Designing a nanobody against a plasmid maintenance system killer protein

The target, a plasmid maintenance system killer protein: MIRSFRDRRTALVWEGRQSRRLPPDIQSTALRELRMIAAAARLEDLRVPPNNRLEQLHGDRAGQHSIRINQQWRICFGWSEGGADDVEIVD

The starting nanobody: EVQLLESGGGEVQPGGSLRLSCAASGFTISNYMLSWYRQAPGKQREWVSTITPIEFIQYAESVKGRFTISRDNAKNTLYLQMSSLRAEDTAVYYCAAQKIPPLTLRLLGYWGQGTLVTVKP

Here is the predicted structure of the unmutated complex.
């Protein structure tokens, strides 16, 4: 379950709307990845498919995780109690 | 008290049809994004279909052309019409309702308890 977004451009993609602040060619893939996050019951569920490349982040994003949209773009999020917080599409 | 209650699950032969319902109480569905998810035995829960407040509709590729999502705001109910059912459609089906209130980035959301659909071999 997604409980919150970090920014409005990510929330627009989640709503099925195009954001002018993101490349048009990543938005359908981003929405598919967001739906995987929303459907997940446990963080481990996001290791499948392996192309998600679920990883734990460090430094300024310590305590966050990410999954890939492509080689350049990813979705970062916090995870607790079966849900995701501060979900953000980042370059 | 907020509740989403799925119904209409059951056993069906391959190629058959079922209609699932998701009745909402304690809130009005008209401004919510409504979705169906499913979880097959031993599998992860996966997205099936979404209908937005403005009637924009999307389907997972695995169900496109076979499933139809709809809503009836007067009955406060979400539907999933399933046809041409296959063994791989066997799952517990969940409805969900979510919205992002204006000027906030926090989702208001509810999930149902699920209804079982079994497509016999």
């Amino acid at each position: 379950m997604i409980r919150s977004f970090r920014d409005r451009r990510t929330a627009l993609v989640w709503e099925g709307r195009q954001s002018r602040r993101l490349p048009p060619d990543i938005q359908s893939t981003a929405l598919r990845e967001l739906r995987m996050i929303a459907a997940a019951a446990r963080l481990e569920d996001l290791r499948v498919p392996p192309n998600n490349r679920l990883e734990q982040l460090h430094g300024d994003r310590a305590g966050q995780h990410s999954i890939r949209i492509n080689q350049q773009w990813r979705i970062c999020f916090g995870w607790s109690e079966g849900g995701a917080d501060d979900v953000e599409i980042v370059d | 008290e907020v509740q989403l209650l799925e119904s209409g699950g059951g056993e069906v032969q391959p190629g058959g049809s079922l209609r699932l319902s998701c009745a909402a109480s304690g809130f009005t569905i008209s401004n919510y994004m409504l979705s169906w998810y499913r979880q097959a035995p031993g599998k992860q829960r996966e997205w099936v279909s979404t209908i937005t407040p403005i009637e924009f509709i999307q389907y997972a590729e695995s169900v496109k052309g076979r499933f139809t999502i709809s809503r009836d705001n007067a009955k406060n109910t979400l539907y999933l019409q399933m046809s041409s059912l296959r063994a791989e459609d066997t799952a517990v089906y969940y409805c969900a309702a979510q919205k992002i209130p204006p000027l906030t980035l926090r989702l208001l959301g509810y999930w149902g308890q699920g209804t079982l659909v079994t497509v016999k071999p």

The site combines loop residues near the target's amino terminus, Met1 to Asp7, with helical residues including Ala11, Trp14, Glu15, Arg35 and Ala39. The binder's third hypervariable loop, CDR3, lies along the terminal stretch, while CDR1 meets target Trp14, CDR2 reaches target Arg35, and the framework rests against target Met1, Arg35, Ala39 and Asp45.

Numbering is sequential along each chain, with no antibody scheme. Every structure and binding effect here is computed, not measured. Each variant makes substitutions in the reference, the best binder so far, and is compared with it.

1. Binder Ile100 contacts target Phe5, Ala11 and Glu15, while binder Leu107 contacts target Ile2, Arg3, Phe5 and Trp14. Are Ile100 to Trp and Leu107 to Val tolerated together without loss of affinity? Prediction: No, affinity is lost. Trp100 retains only target Glu15, and Val107 loses target Ile2 and Trp14. Poorer hydrophobic fit is the likely cause, though either substitution could be responsible.

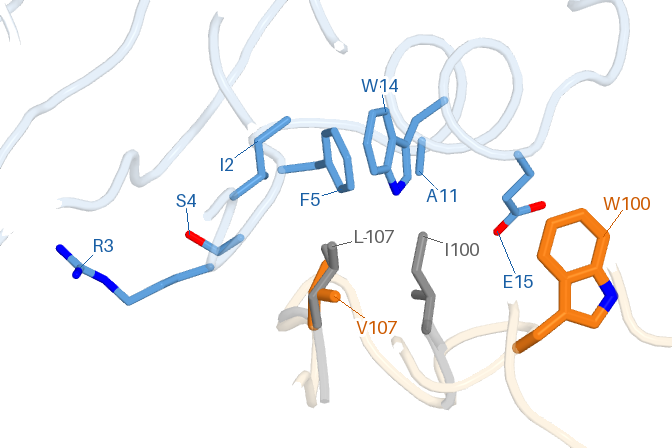
Ile100 to Trp and Leu107 to Val, with old side chains gray, new ones orange, and target residues, including Phe5, Trp14 and Glu15, blue. Only one of the repeated predictions is pictured each time, with dashes for its possible hydrogen bonds; the text counts only contacts that most of the models share.

2. Ile100 to Val trims a carbon from the side chain touching target Phe5, Ala11 and Glu15. Can this variant out-bind the reference? Prediction: No, it ties, and is set aside. Valine keeps only target Glu15, but binder Gln98 gains a hydrogen bond to the backbone of target Ile2, which may compensate.

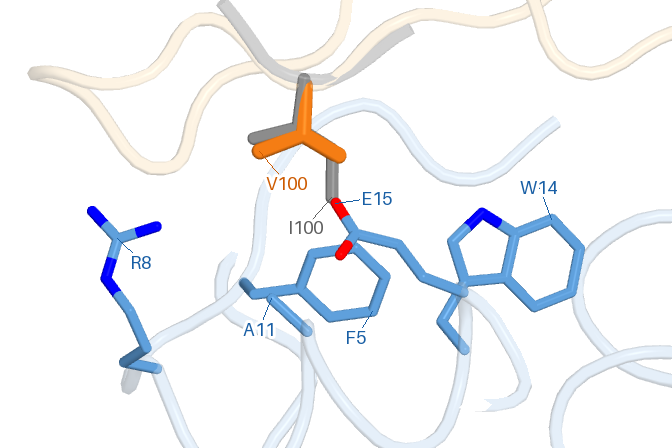
Ile100 to Val, with target Phe5, Ala11 and Glu15.

3. We need a binder at least as good as the reference. Does Leu107 to Asp, amid target Ile2, Arg3, Phe5 and Trp14, clear that bar? Prediction: No, it falls far short. No reliable bound arrangement emerges, so the new contacts are unknown. Burying a carboxylate among largely nonpolar neighbours is probably too costly.

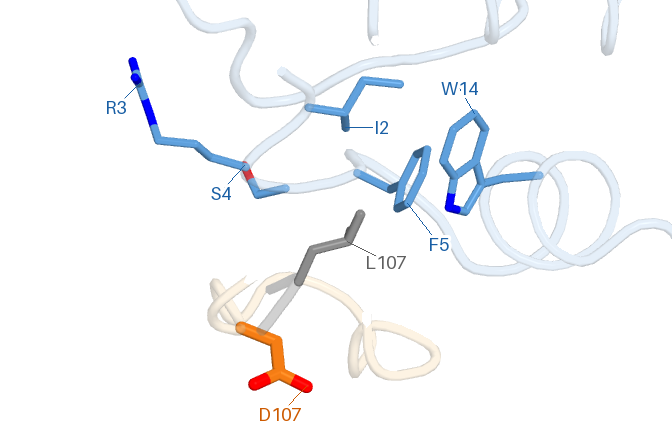
Leu107 to Asp, laid onto the earlier design's pose, with target Ile2, Phe5 and Trp14.

4. Binder Met33, in CDR1, leans on target Trp14. If the binder carried Met33 to Leu, would binding get stronger? Prediction: No, it would stay about the same, so methionine remains. Leucine touches target Glu15 instead, apparently an even trade.

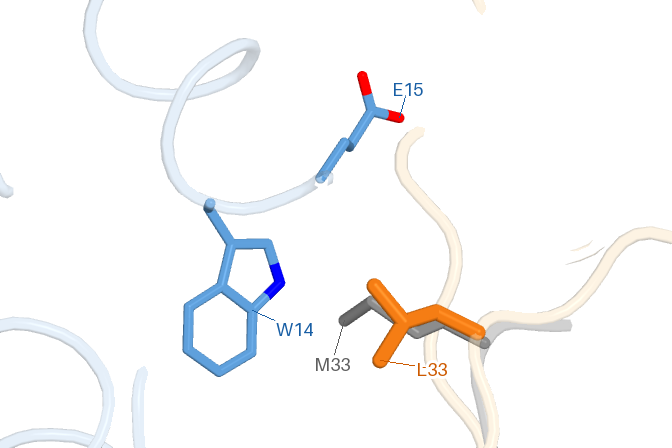
Met33 to Leu, with target Trp14 and Glu15.

5. Binder Met33 touches target Trp14, and binder Gln58, in CDR2, hydrogen-bonds to target Arg35. How would you characterise the effect of Met33 to Gln with Gln58 to Glu? Prediction: Favourable; binding improves, and this variant becomes the reference. Gln33 only grazes target Trp14 and Glu15, while Glu58 forms a salt bridge with target Arg35. Charge pairing is a plausible explanation, but neither substitution is tested alone.

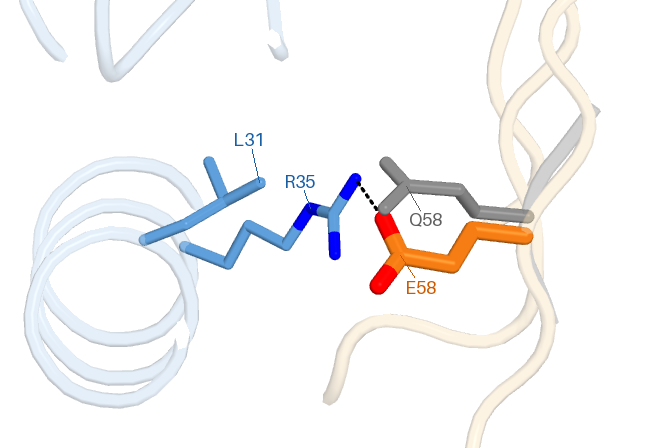
Gln58 to Glu, with target Leu31 and Arg35.

6. Binder Thr50, in CDR2, brushes target Arg35, and binder Leu107 nestles against target Ile2, Arg3, Phe5 and Trp14. Would you expect Thr50 to Asp with Leu107 to Glu to destabilise the complex? Prediction: Yes, it is likely much less stable. The binder shifts, and Asp50 makes no salt bridge. Glu107 keeps only its backbone hydrogen bond with target Arg3, and binder Leu105 loses its own with target Phe5. Charge at 107 is again suspect, although Asp50 may contribute.

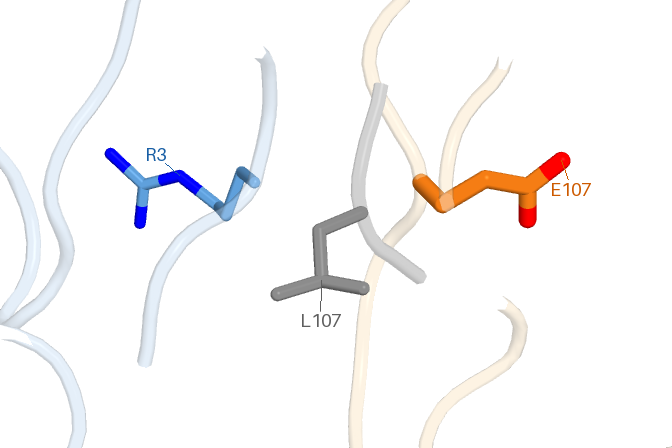
Leu107 to Glu, with target Arg3 and the old binder laid onto the new pose.

7. In the current reference, binder Ile100 still meets target Phe5, Ala11 and Glu15. Is Ile100 to Val tolerated here without loss of affinity? Prediction: No, affinity drops. Valine loses target Ala11, although the backbone of binder Pro102 gains a hydrogen bond to target Arg8. The same substitution ties in variant 2, so its cost seems to depend on the rest of the binder, in a way the contacts do not fully explain.

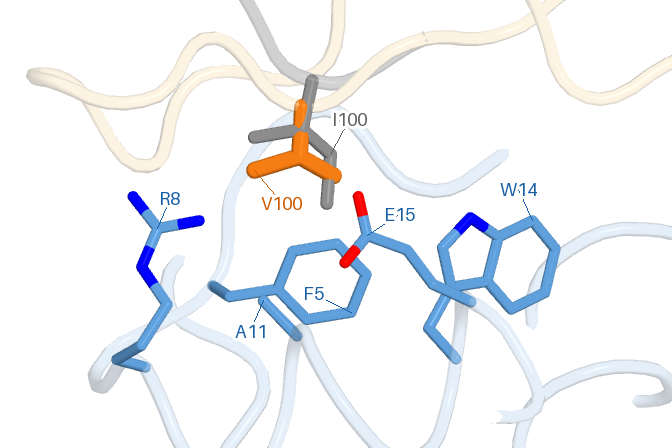
Ile100 to Val, with target Phe5, Arg8, Ala11 and Glu15.

8. Binder Phe56, in CDR2, rests on target Gly16. Binder Leu105 touches target Phe5 and Asp7, sharing a backbone hydrogen bond with the former. Can Phe56 to Arg with Leu105 to Glu out-bind the reference? Prediction: No, it falls far short. Arg56 keeps target Gly16 and hydrogen-bonds to its backbone, but Glu105 merely skims target Ser4. Binder Ile100 and Leu107 also lose contacts, suggesting that the pair unsettles CDR3.

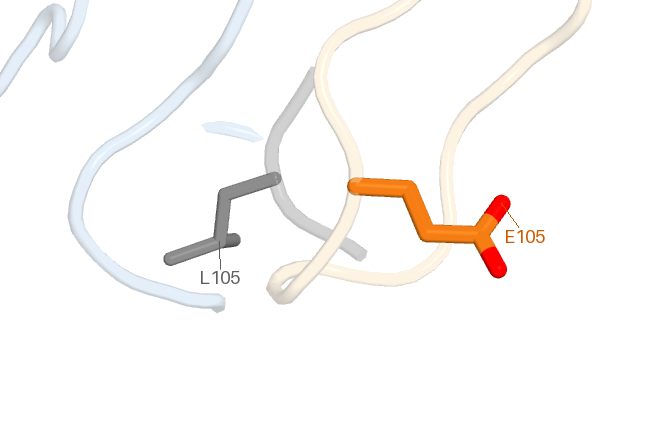
Leu105 to Glu, with the old binder laid onto the new pose and no target residue near enough to draw.

9. Binder Leu107 still contacts target Ile2, Arg3, Phe5 and Trp14. We want at least to match the current reference; does Leu107 to Asp manage that? Prediction: No, it misses by a wide margin. Once more the binder cannot be placed with confidence. Gln33 and Glu58 apparently cannot offset a charge in this hydrophobic patch.

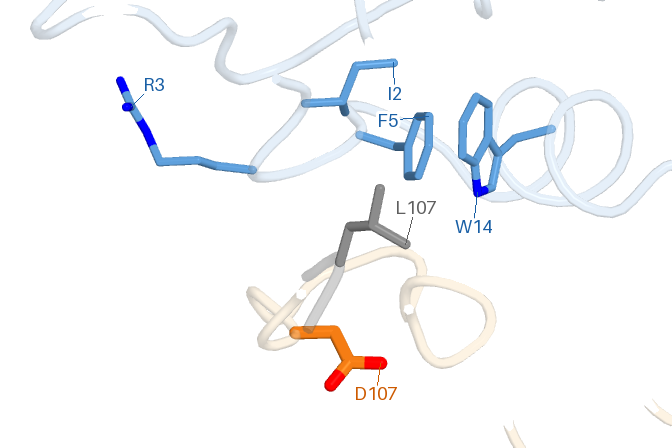
Leu107 to Asp, overlaid on the earlier design's pose, with target Ile2, Arg3, Phe5 and Trp14.

10. Consider Thr50 to His, at the fringe of target Arg35, with Leu107 to Val, against target Ile2, Arg3, Phe5 and Trp14. If the binder carried both, would binding get stronger? Prediction: No, it would weaken greatly. His50 remains marginal, and Val107 keeps every partner except target Trp14. Valine may be too short to reach that ring, as in variant 1, but histidine could share the blame.

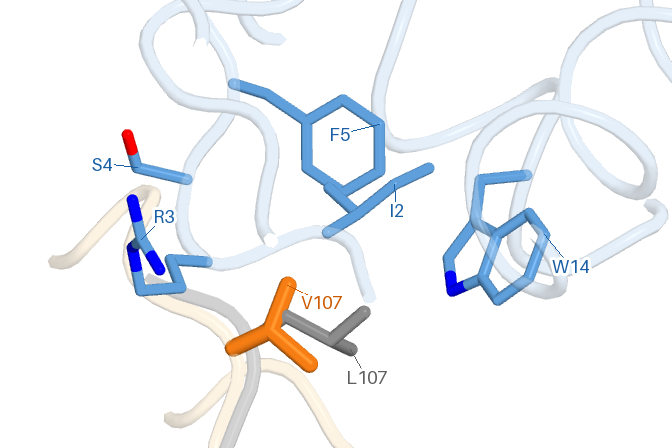
Leu107 to Val, with target Ile2, Arg3, Phe5 and Trp14.

11. Binder Leu105 lies against target Phe5 and Asp7. How would you describe the effect of Leu105 to Lys? Prediction: Unfavourable; binding suffers. Lysine preserves both contacts and the backbone pairing, and adds a hydrogen bond to the backbone of target Arg6. The contacts do not explain the loss; perhaps partly shielding a charge from water costs more than the new bond returns.

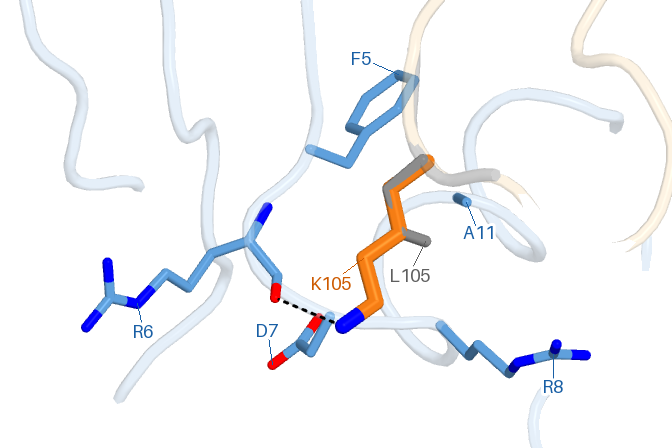
Leu105 to Lys, with target Phe5, Arg6, Asp7 and Arg8.

12. Binder Thr50 makes only glancing contact with target Arg35. Would you expect Thr50 to Ala to destabilise the complex? Prediction: No, stability likely stays the same, and the reference stands. Alanine has no persistent contact with the target, which suggests that the threonine hydroxyl contributes little.

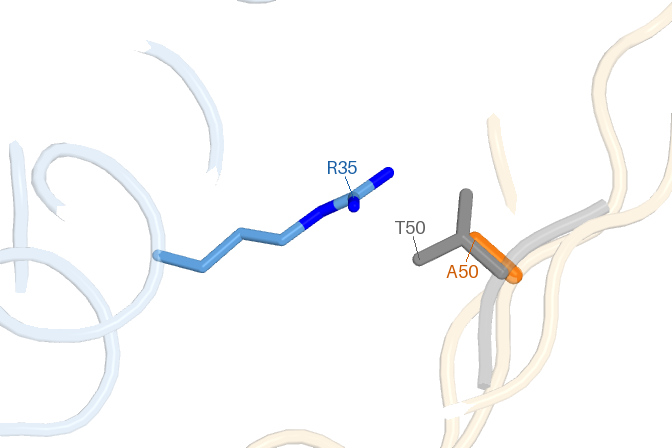
Thr50 to Ala, with target Arg35.

13. Binder Gln98, in CDR3, sits against target Trp14. Is Gln98 to Arg tolerated without loss of affinity? Prediction: No, affinity falls sharply. The modelled complex is too uncertain for its contacts to be read. A longer, positively charged side chain may not fit here, but that is conjecture.

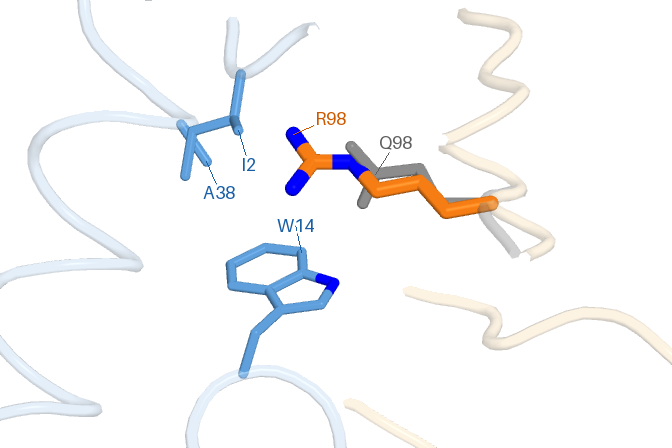
Gln98 to Arg, laid onto the earlier design's pose, with target Ile2, Trp14 and Ala38.

14. Binder Gly109, in CDR3, has no lasting contact with the target. Can the Gly109 to Ser variant out-bind the reference? Prediction: Yes, it can, and it becomes the reference, retaining Gln33 and Glu58. Serine just brushes target Ile2, hardly enough to explain the gain. Because glycine is unusually flexible, replacing it may steady the loop in its bound shape.

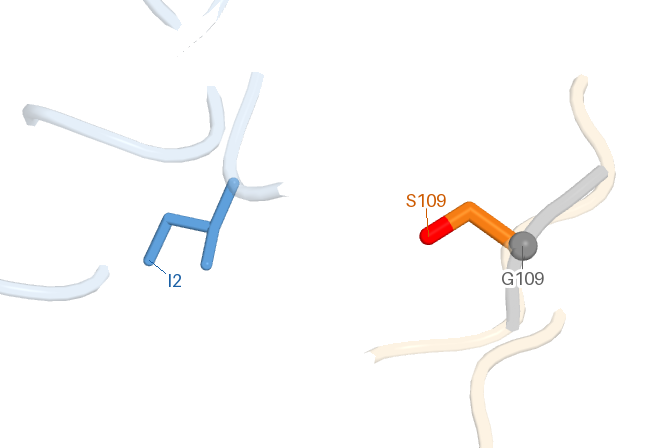
Gly109 to Ser, with target Ile2.

15. Ile100 to Leu moves a branch in the side chain touching target Phe5, Ala11 and Glu15. Does this variant clear the bar set by the new reference? Prediction: No, it falls short. Leucine keeps target Phe5 and Glu15 but loses Ala11. Since the two side chains are isomers, shape probably matters as well as hydrophobicity.

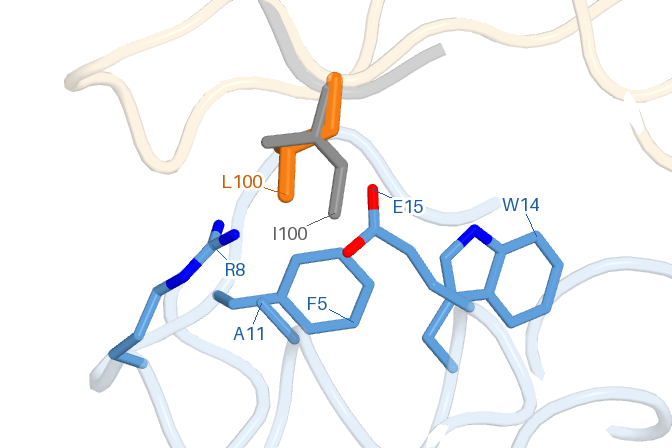
Ile100 to Leu, with target Phe5, Ala11 and Glu15.

16. Binder Ile100 spans target Phe5, Ala11 and Glu15, while binder Thr104 grazes target Arg8. With Ile100 to Thr and Thr104 to Ser, would binding get stronger? Prediction: No, it would weaken instead. Thr100 trades its packing for a hydrogen bond to target Glu15, and both Ser104 and binder Leu105 lose touch with target Arg8. The polar bond probably cannot repay the lost packing, though the two substitutions are not separated.

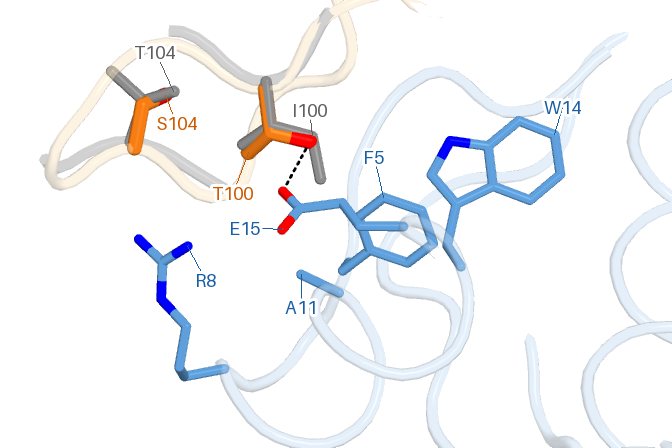
Ile100 to Thr and Thr104 to Ser, with target Phe5, Arg8, Ala11 and Glu15.

17. Binder Arg106, in CDR3, lightly touches target Arg3 and Ser4. How would you characterise the effect of Arg106 to Thr? Prediction: Neutral; binding is essentially unaltered, and arginine stays. Threonine makes the same faint contacts, so neither length nor positive charge seems important here.

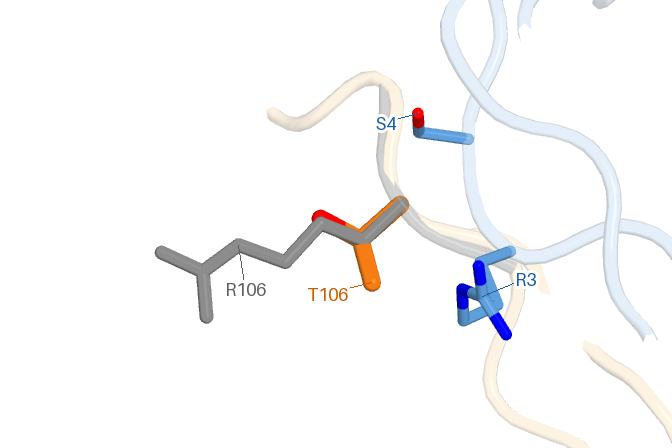
Arg106 to Thr, with target Arg3 and Ser4.

18. Arg106 to Val puts a nonpolar side chain where arginine skims target Arg3 and Ser4. Would you expect it to destabilise the complex? Prediction: No, stability likely stays the same, and the reference is kept. Valine also scarcely reaches them. Side chains alternate direction along an extended backbone, so this one may point away while its neighbours face the target.

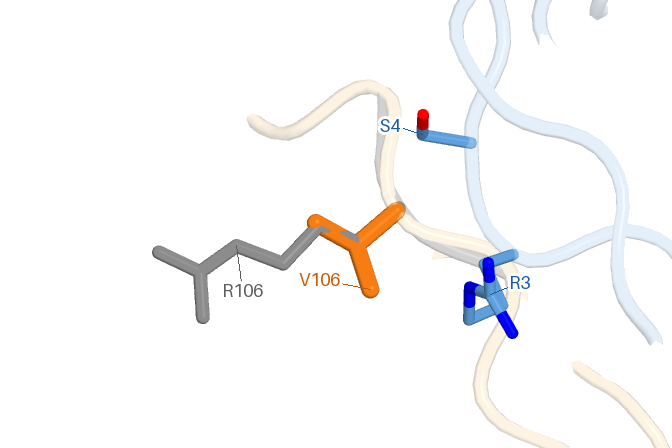
Arg106 to Val, with target Arg3 and Ser4.

19. Ile100 to Tyr brings an aromatic ring to the position contacting target Phe5, Ala11 and Glu15. Is it tolerated without loss of affinity? Prediction: No, the loss is large. Tyrosine retains only target Glu15, and binder Gln44 loses a hydrogen bond to the backbone of target Val48. Like tryptophan, it appears too bulky for the space isoleucine fills.

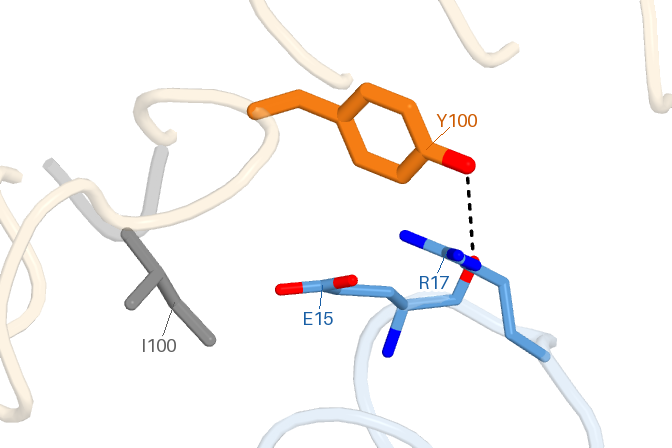
Ile100 to Tyr, with target Glu15 and Arg17 and the old binder laid onto the new pose.

The best design overall is variant 14, carrying Met33 to Gln, Gln58 to Glu and Gly109 to Ser. It is predicted to bind far better than the starting nanobody, and its interface is modelled with confidence.

Its sequence: EVQLLESGGGEVQPGGSLRLSCAASGFTISNYQLSWYRQAPGKQREWVSTITPIEFIEYAESVKGRFTISRDNAKNTLYLQMSSLRAEDTAVYYCAAQKIPPLTLRLLSYWGQGTLVTVKP

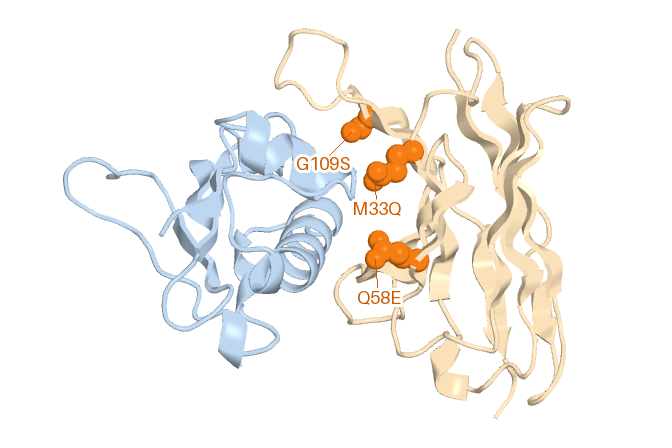
The whole final complex, with the target pale blue, the binder pale orange, and side chains that differ from the start as orange spheres.

What, then, does this target want? The predictions favour a CDR3 that pairs its backbone with target Arg3 and Phe5 and presents well-fitted aliphatic side chains: Ile100 against target Phe5, Ala11 and Glu15, Leu105 against target Phe5, Asp7 and Arg8, and Leu107 against target Ile2, Phe5 and Trp14. Binder Gln98 also meets target Trp14, while framework residues Tyr37, Gln44, Arg45 and Trp47, never varied here, complete the interface.

The predictions also favour an acidic Glu58 opposite target Arg35, introduced together with Gln33, and serine over glycine at binder position 109. There is latitude where contact is light, with alanine accepted at binder position 50 and threonine or valine at 106. They argue against charge at 105 or 107, arginine at 98, and aromatic rings at 100, where no replacement tried improves on isoleucine. Variants that shorten Leu107 also have weaker predicted binding, and a new hydrogen bond is no guarantee of a gain.